A minibinder for bacterial endonuclease III

Target sequence: MEKTPIVNKFLEFLDGRFPDAKCELTHKNLYELAISTILSAQCTDEMVNKITPSLFQQYPDFFSLSNADIEHLKQIIKPTGFYNNKAKSILSLAKVVVENYKGELPLEMEILVKLPGIGRKTANVILSEYGTPSGIVVDTHVARVSKRLGLTTYDDPIKIEKDLISLIPEDRWGKISHQIIHFGRQICKARKPECSNCEMRDFCSYYKQQ

Starting binder sequence: MKEKLKDFIRYTQNSYNWFLDNAFEEKYDETDEELSIEEIIKILDKAVKKYYKIFLSHIKEYKEENL

The predicted pose of the binder on its target:
Amino acid sequence: MEKTPIVNKFLEFLDGRFPDAKCELTHKNLYELAISTILSAQCTDEMVNKITPSLFQQYPDFFSLSNADIEHLKQIIKPTGFYNNKAKSILSLAKVVVENYKGELPLEMEILVKLPGIGRKTANVILSEYGTPSGIVVDTHVARVSKRLGLTTYDDPIKIEKDLISLIPEDRWGKISHQIIHFGRQICKARKPECSNCEMRDFCSYYKQQ
Amino acid sequence: MKEKLKDFIRYTQNSYNWFLDNAFEEKYDETDEELSIEEIIKILDKAVKKYYKIFLSHIKEYKEENL
Repeated sequence: MEKTPIVNKFLEFLDGRFPDAKCELTHKNLYELAISTILSAQCTDEMVNKITPSLFQQYPDFFSLSNADIEHLKQIIKPTGFYNNKAKSILSLAKVVVENYKGELPLEMEILVKLPGIGRKTANVILSEYGTPSGIVVDTHVARVSKRLGLTTYDDPIKIEKDLISLIPEDRWGKISHQIIHFGRQICKARKPECSNCEMRDFCSYYKQQ
Repeated sequence: MKEKLKDFIRYTQNSYNWFLDNAFEEKYDETDEELSIEEIIKILDKAVKKYYKIFLSHIKEYKEENL
């Protein structure tokens, strides 16, 4: 089936239903977004947002964070879980950014993905908010929704992203993942999706196969 | 050869971290309750098993690119 009509309908649906979708991590600048995104691993955005005001009051930039006592960092971020590795990652990131980039996080995909604690998902989050989007953020909601709609056949997030960027207009890459996350939480749920309330059901491979 | 191997390790490590980092997203969509140790282990075990399938695919691709 040609995918251009389903993509156009999907974008129209997302804009109509989720016009105000945005990054849910509270942040004032690039530094705060980078740290908050790392802390969000295995954690809710709500929990991260509860602890980051205290963290950023005490460590407002990469320079201050690079000098932090790791045990103090662990205490602050403990509610986010997996805090031993998270503390090591944010401390290591801060040291590299200070030592190699004068305290300024570079906004280039190929550099970002080589930094401590920053994989492709995190790099795409950073670039969509503060740079030029290099791709589409793929989380489990994006992976599930795109597969159900037939936009990809892959389970590998990198291959899912490649399929999506080939289909979605570049000017939509920054916003579309936020819209899909809301759609996946509210309608296209992992368990018992609300297909009766889904405007995409007439175009949806998953629904047609039920 | 060394650079290709480093890139491959980084690539597959990124996929491993993705599955672990996002392992709890669907469960947190369902509940705000604190997860038991047993539930955490089960969720992580499932994520590692999903990654293993992807890892086998990465190995196949690496072999095809370097024959």

The 67-residue binder lays its first helix across a target surface that includes the Ala41 to Thr44 loop, the stretch from Val138 to Arg144, and the basic residues Lys121, Arg185 and Arg191. Its second helix reaches the target between Asp155 and Lys159. All structures and effects on binding here come from computation, not experiment. Each variant is built on the baseline, the best design up to that point, and every mutation is in the binder.

1. H58L replaces a second-helix histidine that hydrogen-bonds to the target's Asp156. The variant is predicted to bind better and becomes the baseline. Leu58 only grazes Asp156, but the binder's Tyr11 now rests against that aspartate. The histidine's bond appears dispensable, and closer packing by Tyr11 may make up for it.

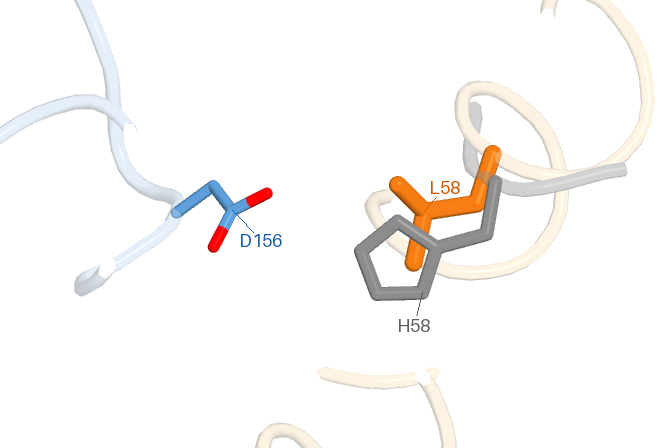
H58L beside the target's Asp156, with the old side chain in gray, the new one in orange and the target in blue. The close-ups each come from a single predicted structure, whose polar contacts are dashed; the description keeps to bonds found in a majority of the models.

2. E30L removes a first-helix glutamate that lies against the target's Arg191 and forms a salt bridge with it. Predicted affinity falls sharply, and the baseline stands. The binder cannot be placed reliably, so the contacts of Leu30 are unknown. The likely cost is the charge pair, which leucine cannot supply.

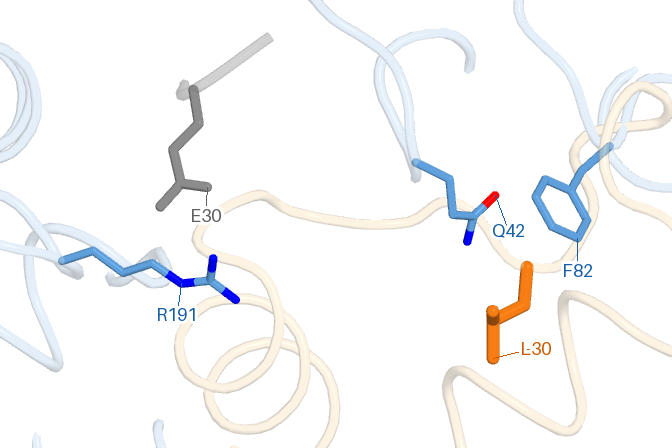
E30L overlaid on the baseline pose, with the target's Gln42, Phe82 and Arg191.

3. F19H changes a first-helix phenylalanine that brushes the target's Asp155 and Pro157. The modelled interaction gets much weaker, and the mutation is dropped. His19 keeps only a faint contact with Asp155, while the binder's Asn14 loses its hydrogen bond to the target's Arg120 backbone. A nonpolar ring may seat the helix better near Pro157, though such light contacts hardly explain so large an effect.

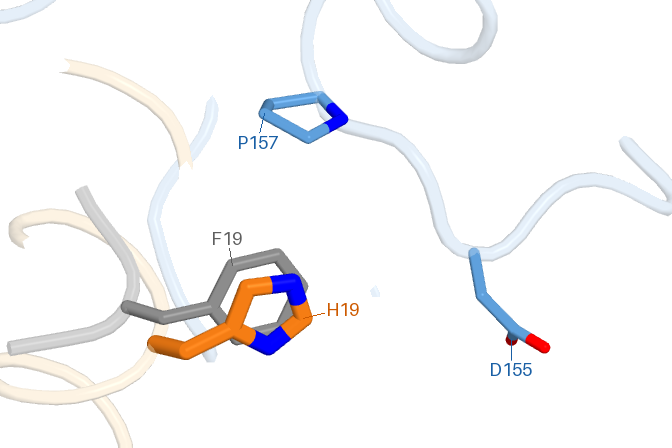
F19H with the target's Asp155 and Pro157.

4. N22S, Y28L and I54V come together. In the first helix, Asn22 hydrogen-bonds to the target's Lys121, and Tyr28 bonds to the target's Gln42 backbone while covering Cys43 and Thr44. In the second, Ile54 sits against the target's Asp155 and Asp156. The combination is predicted to bind worse and is not kept. Ser22 switches to the target's Thr140, and Leu28 and Val54 retain their packing partners. Leucine cannot make the tyrosine's hydrogen bond, a possible cost that this variant does not isolate.

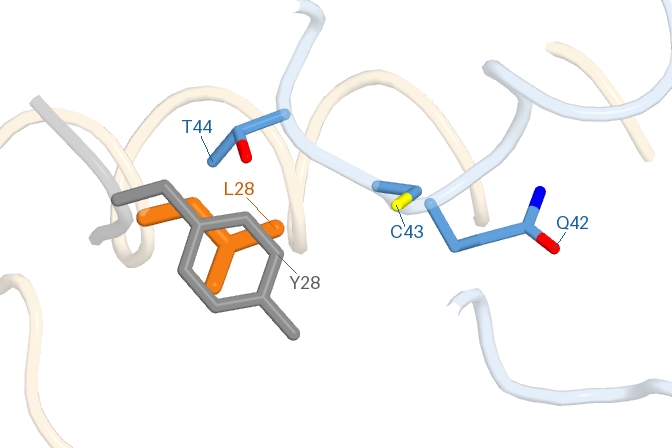
Y28L with the target's Gln42, Cys43 and Thr44.

5. L20F, E26T and D29Y all alter the first helix. The Leu20 backbone hydrogen-bonds to the target's Gln42, and Glu26 pairs with the target's Arg144 and touches Ala190. Asp29 bonds to the target's His141 and pairs with Arg185. Together the mutations are predicted to weaken binding greatly, so they are discarded. No dependable pose emerges. Removing acids that face arginines is a plausible cause, although the added aromatic bulk could also matter.

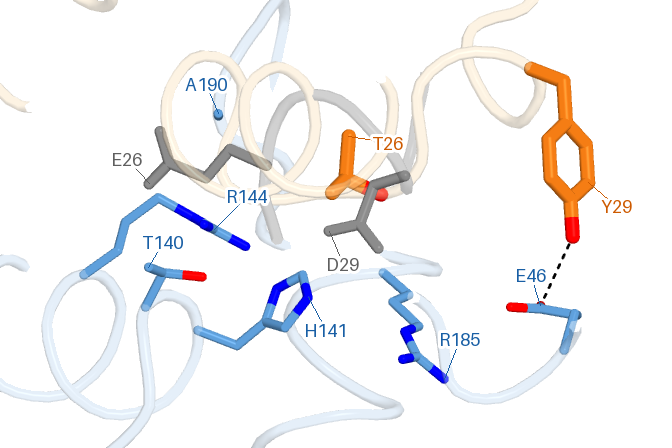
E26T and D29Y with target residues including His141, Arg144, Arg185 and Ala190.

6. Y28L alone replaces the tyrosine that bonds to the target's Gln42 backbone and lies over Cys43 and Thr44. This variant is predicted to bind far more weakly, leaving the baseline unchanged. Its placement is uncertain, but the result suggests that the target loop suits a broad, hydroxyl-bearing ring better than a shorter, branched side chain. It also makes Y28L the main suspect in variant 4.

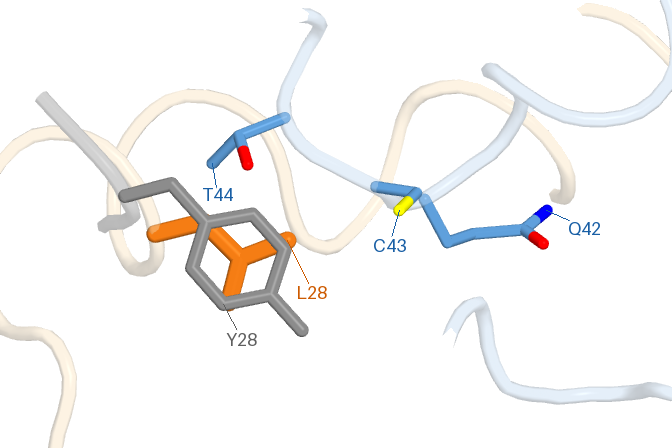
Y28L at the target loop residues Gln42, Cys43 and Thr44.

7. Y28R, L35F and L58Q change that same tyrosine, a loop leucine with no persistent target contact, and the leucine grazing the target's Asp156. Predicted affinity falls steeply, and none is retained. The model does not settle on a bound arrangement. Losing Tyr28 could be enough to explain this, although the other mutations may contribute.

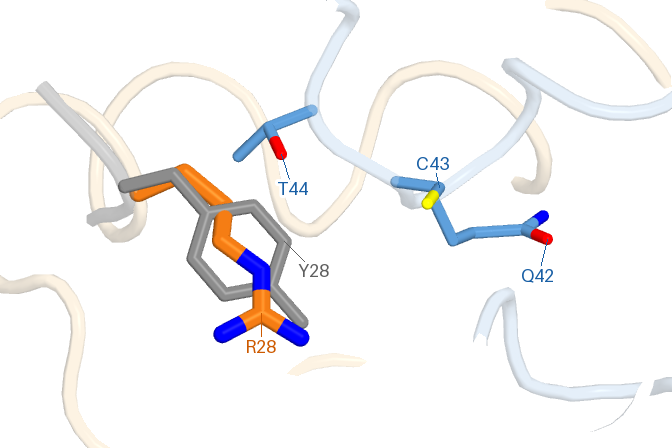
Y28R with the target's Gln42, Cys43 and Thr44.

8. S57Y enlarges a second-helix serine that just reaches the target's Lys159. The design is predicted to bind much worse, so serine stays. There is no trustworthy pose from which to read new contacts. A tyrosine ring may simply be too large for this edge of the interface.

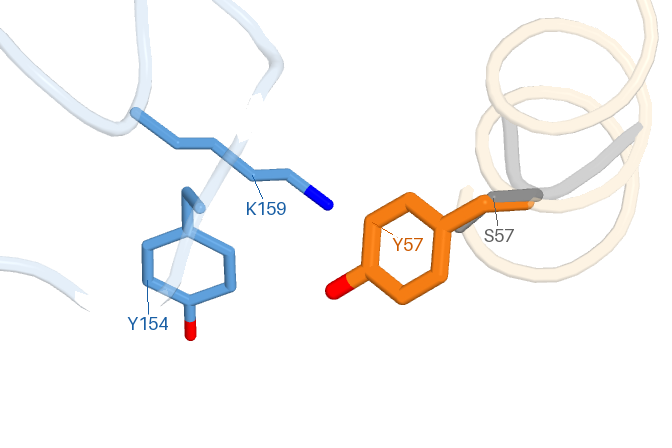
S57Y overlaid on the baseline pose, with the target's Tyr154 and Lys159.

9. D21F, Y28Q and D29E alter the first helix. Asp21 touches the target's Ala41 and bonds to Gln42 through both backbone and side chain, Tyr28 covers the same loop, and Asp29 engages the target's His141 and Arg185. The modelled interaction becomes far weaker, and the baseline holds. The new contacts cannot be established. Tyr28 is again missing, so the result says little about whether position 21 tolerates a ring or position 29 a longer acid.

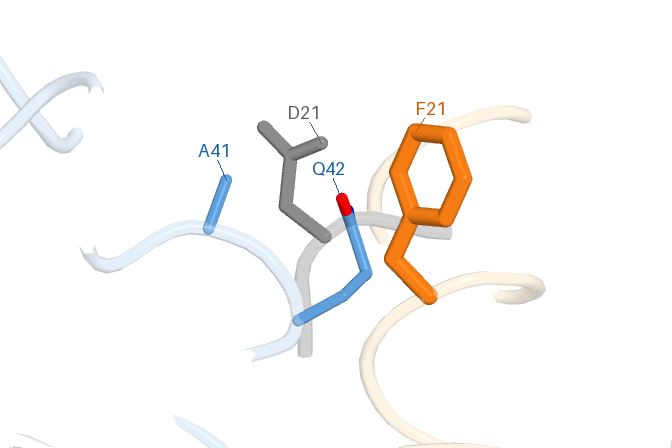
D21F with the target's Ala41 and Gln42.

10. N14D, N22S, E25Q and Y51W are combined. Asn14 bonds to the target's Arg120 backbone, and Asn22 to its Lys121. Glu25 pairs with that lysine, bonds to the target's Thr140 and touches His141, but also sits against the like-charged Asp139. Tyr51, in the second helix, has no lasting target contact. The variant is predicted to bind more tightly, and all four mutations enter the baseline. Asp14 keeps the backbone bond and adds contact with the target's Gly119. Ser22 bonds to Thr140, Gln25 rests against it, and Trp51 stays off the interface. Relief of repulsion from Asp139 may outweigh the lost salt bridge, but no single mutation can be credited.

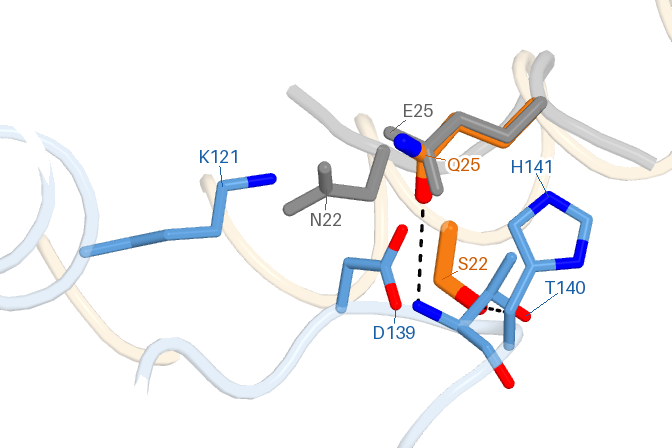
E25Q and N22S with the target's Lys121, Asp139, Thr140 and His141.

11. N17Q, F19N, E26F and E30R run along the first helix. Asn17 skims the target's Gln42, Phe19 leans on its Pro157, Glu26 now bonds to its Thr140, and Glu30 pairs with its Arg191. The set is predicted to bind far worse and is rejected. The complex is too uncertain to assign contacts. An arginine facing Arg191 would turn attraction into repulsion, and variant 3 suggests that losing Phe19 adds to the damage.

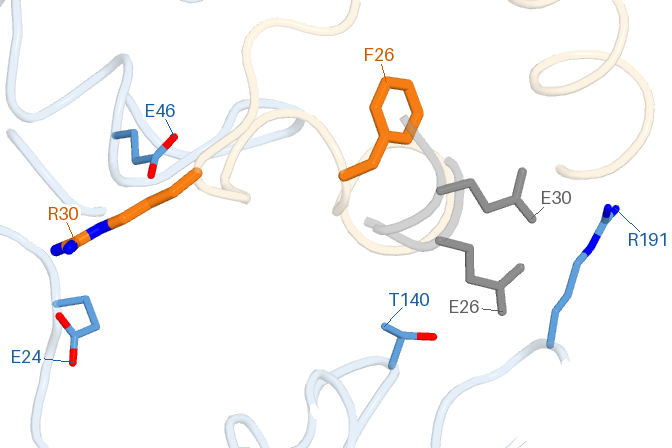
E30R and E26F overlaid on the baseline pose, with the target's Glu24, Glu46, Thr140 and Arg191.

12. S36T, I54V and E65K involve only one interface residue, Ile54, which contacts the target's Asp155 and Asp156. Neither Ser36 in the binder's loop nor Glu65 in its second helix touches the target consistently. Predicted affinity rises, making this the baseline. Val54 keeps the same partners, Thr36 and Lys65 gain none, and the binder's Asp21 loses some contact with the target's Ala41 and Gln42. These contacts do not explain the gain.

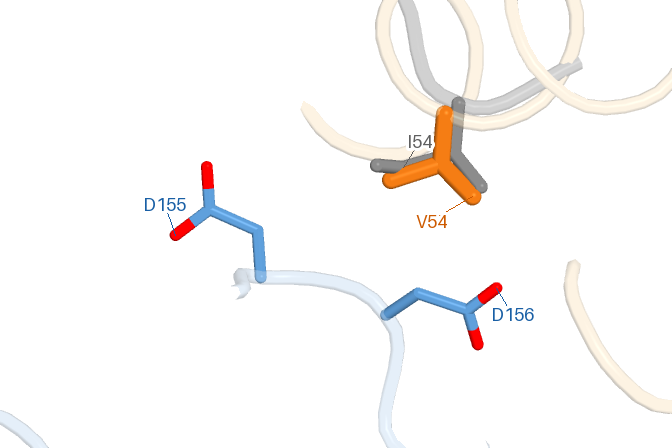
I54V with the target's Asp155 and Asp156.

13. I9K, F19H and Y28L replace a first-helix isoleucine with no regular target partner, the phenylalanine on the target's Pro157, and the tyrosine on its Cys43 and Thr44. They are predicted to weaken binding and are not carried forward. Lys9 finds no partner, His19 only brushes the target's Asp155 and Pro157, and Leu28 still meets the loop. Tyr28 lacks its earlier hydrogen bond in this baseline, so ring shape may matter in itself. The penalty is milder than for F19H or Y28L alone in an earlier baseline, suggesting that the effects depend on context.

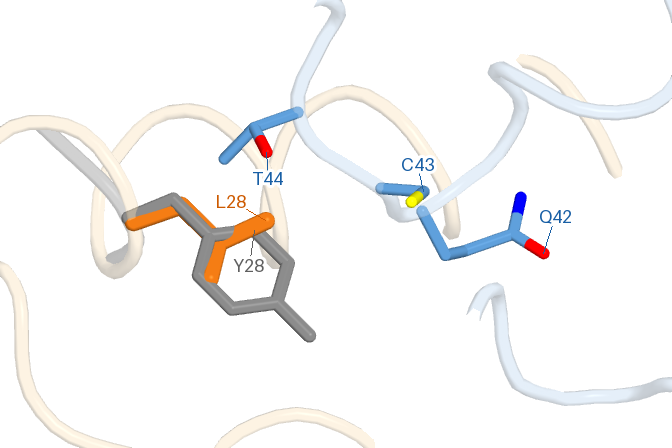
Y28L beside the target's Gln42, Cys43 and Thr44.

14. W18M, L20M and E26W modify the first helix. Trp18 bonds to the target's Val138 backbone and nestles among Val138, Asp139, Thr140, Ala143 and Pro157. Leu20 touches the target's Gln42, and Glu26 bonds to its Thr140. The modelled interaction weakens greatly, and the baseline remains. No reliable binding geometry results. Methionine has neither the flat surface nor the ring NH of tryptophan, a likely loss, though replacing Glu26 could matter as much.

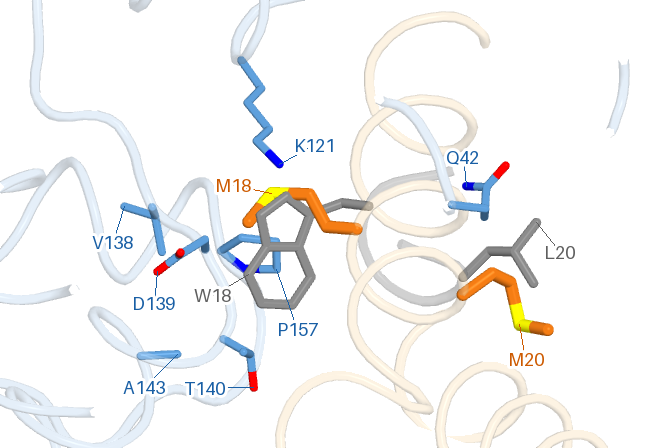
W18M and L20M with target residues including Gln42, Val138, Thr140, Ala143 and Pro157.

15. E26K reverses the charge of the glutamate that hydrogen-bonds to the target's Thr140. The variant is predicted to bind much more weakly, so glutamate is retained. Lys26 touches Thr140 without bonding to it. The binder's Trp18 loses packing against the target's Val138 and Thr140, as does Phe19 against the target's Pro157. Lysine cannot accept the hydrogen bond, and repulsion from the target's nearby Arg144 may shift the helix.

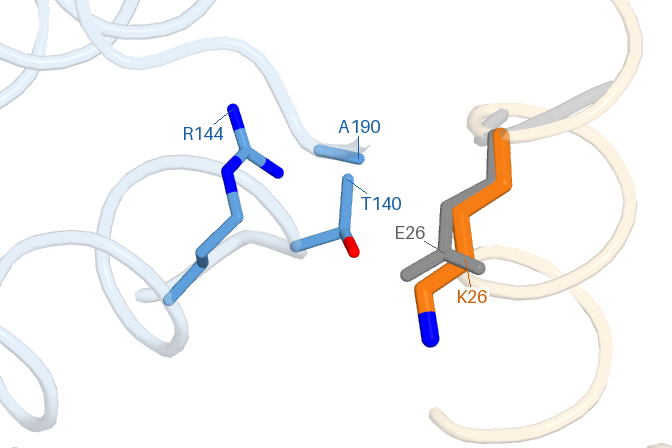
E26K with the target's Thr140, Arg144 and Ala190.

The best design is variant 12, which is predicted to bind far better than the start and has a confidently modelled interface. It carries N14D, N22S, E25Q, S36T, Y51W, I54V, H58L and E65K.

Final binder sequence: MKEKLKDFIRYTQDSYNWFLDSAFQEKYDETDEELTIEEIIKILDKAVKKWYKVFLSLIKEYKEKNL

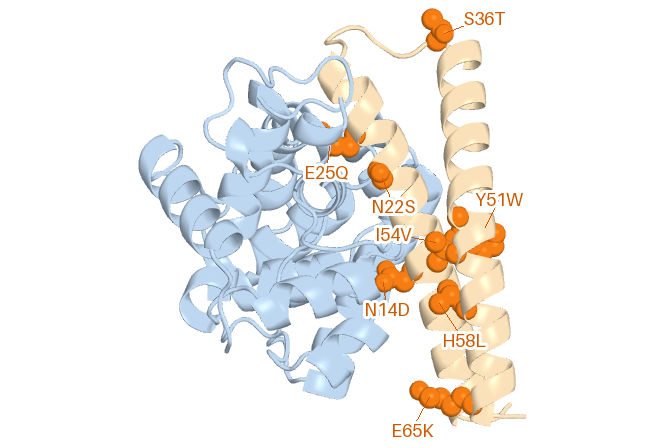
The final complex, with the target in pale blue, the binder in pale orange and side chains that differ from the start as orange spheres.

The predictions favor a first helix that combines aromatic packing with well-placed acids. The rings are Trp18 against the target's Val138 to Ala143 stretch, Phe19 on its Pro157, Phe24 on its Gln42 and Phe82, and Tyr28 on its Cys43 and Thr44. The acids are Asp21, Glu26, Asp29 and Glu30, facing the target's Lys121, Thr140, Arg185 and Arg191, respectively. Single mutations support keeping Phe19, Glu26, Tyr28 and Glu30. The case for Trp18, Asp21 and Asp29 rests on contacts and combined mutations, and Phe24 is untested.

Near the target's Asp139 and Thr140, the predictions favor neutral polar residues at binder positions 22 and 25, at least alongside Asp14 and Trp51. On the second helix they favor leucine over histidine at 58 and accept valine at 54. They argue against trading the rings at 19 and 28 for smaller or more polar side chains, removing or reversing the charges at 26 and 30, and putting a bulky ring at 57.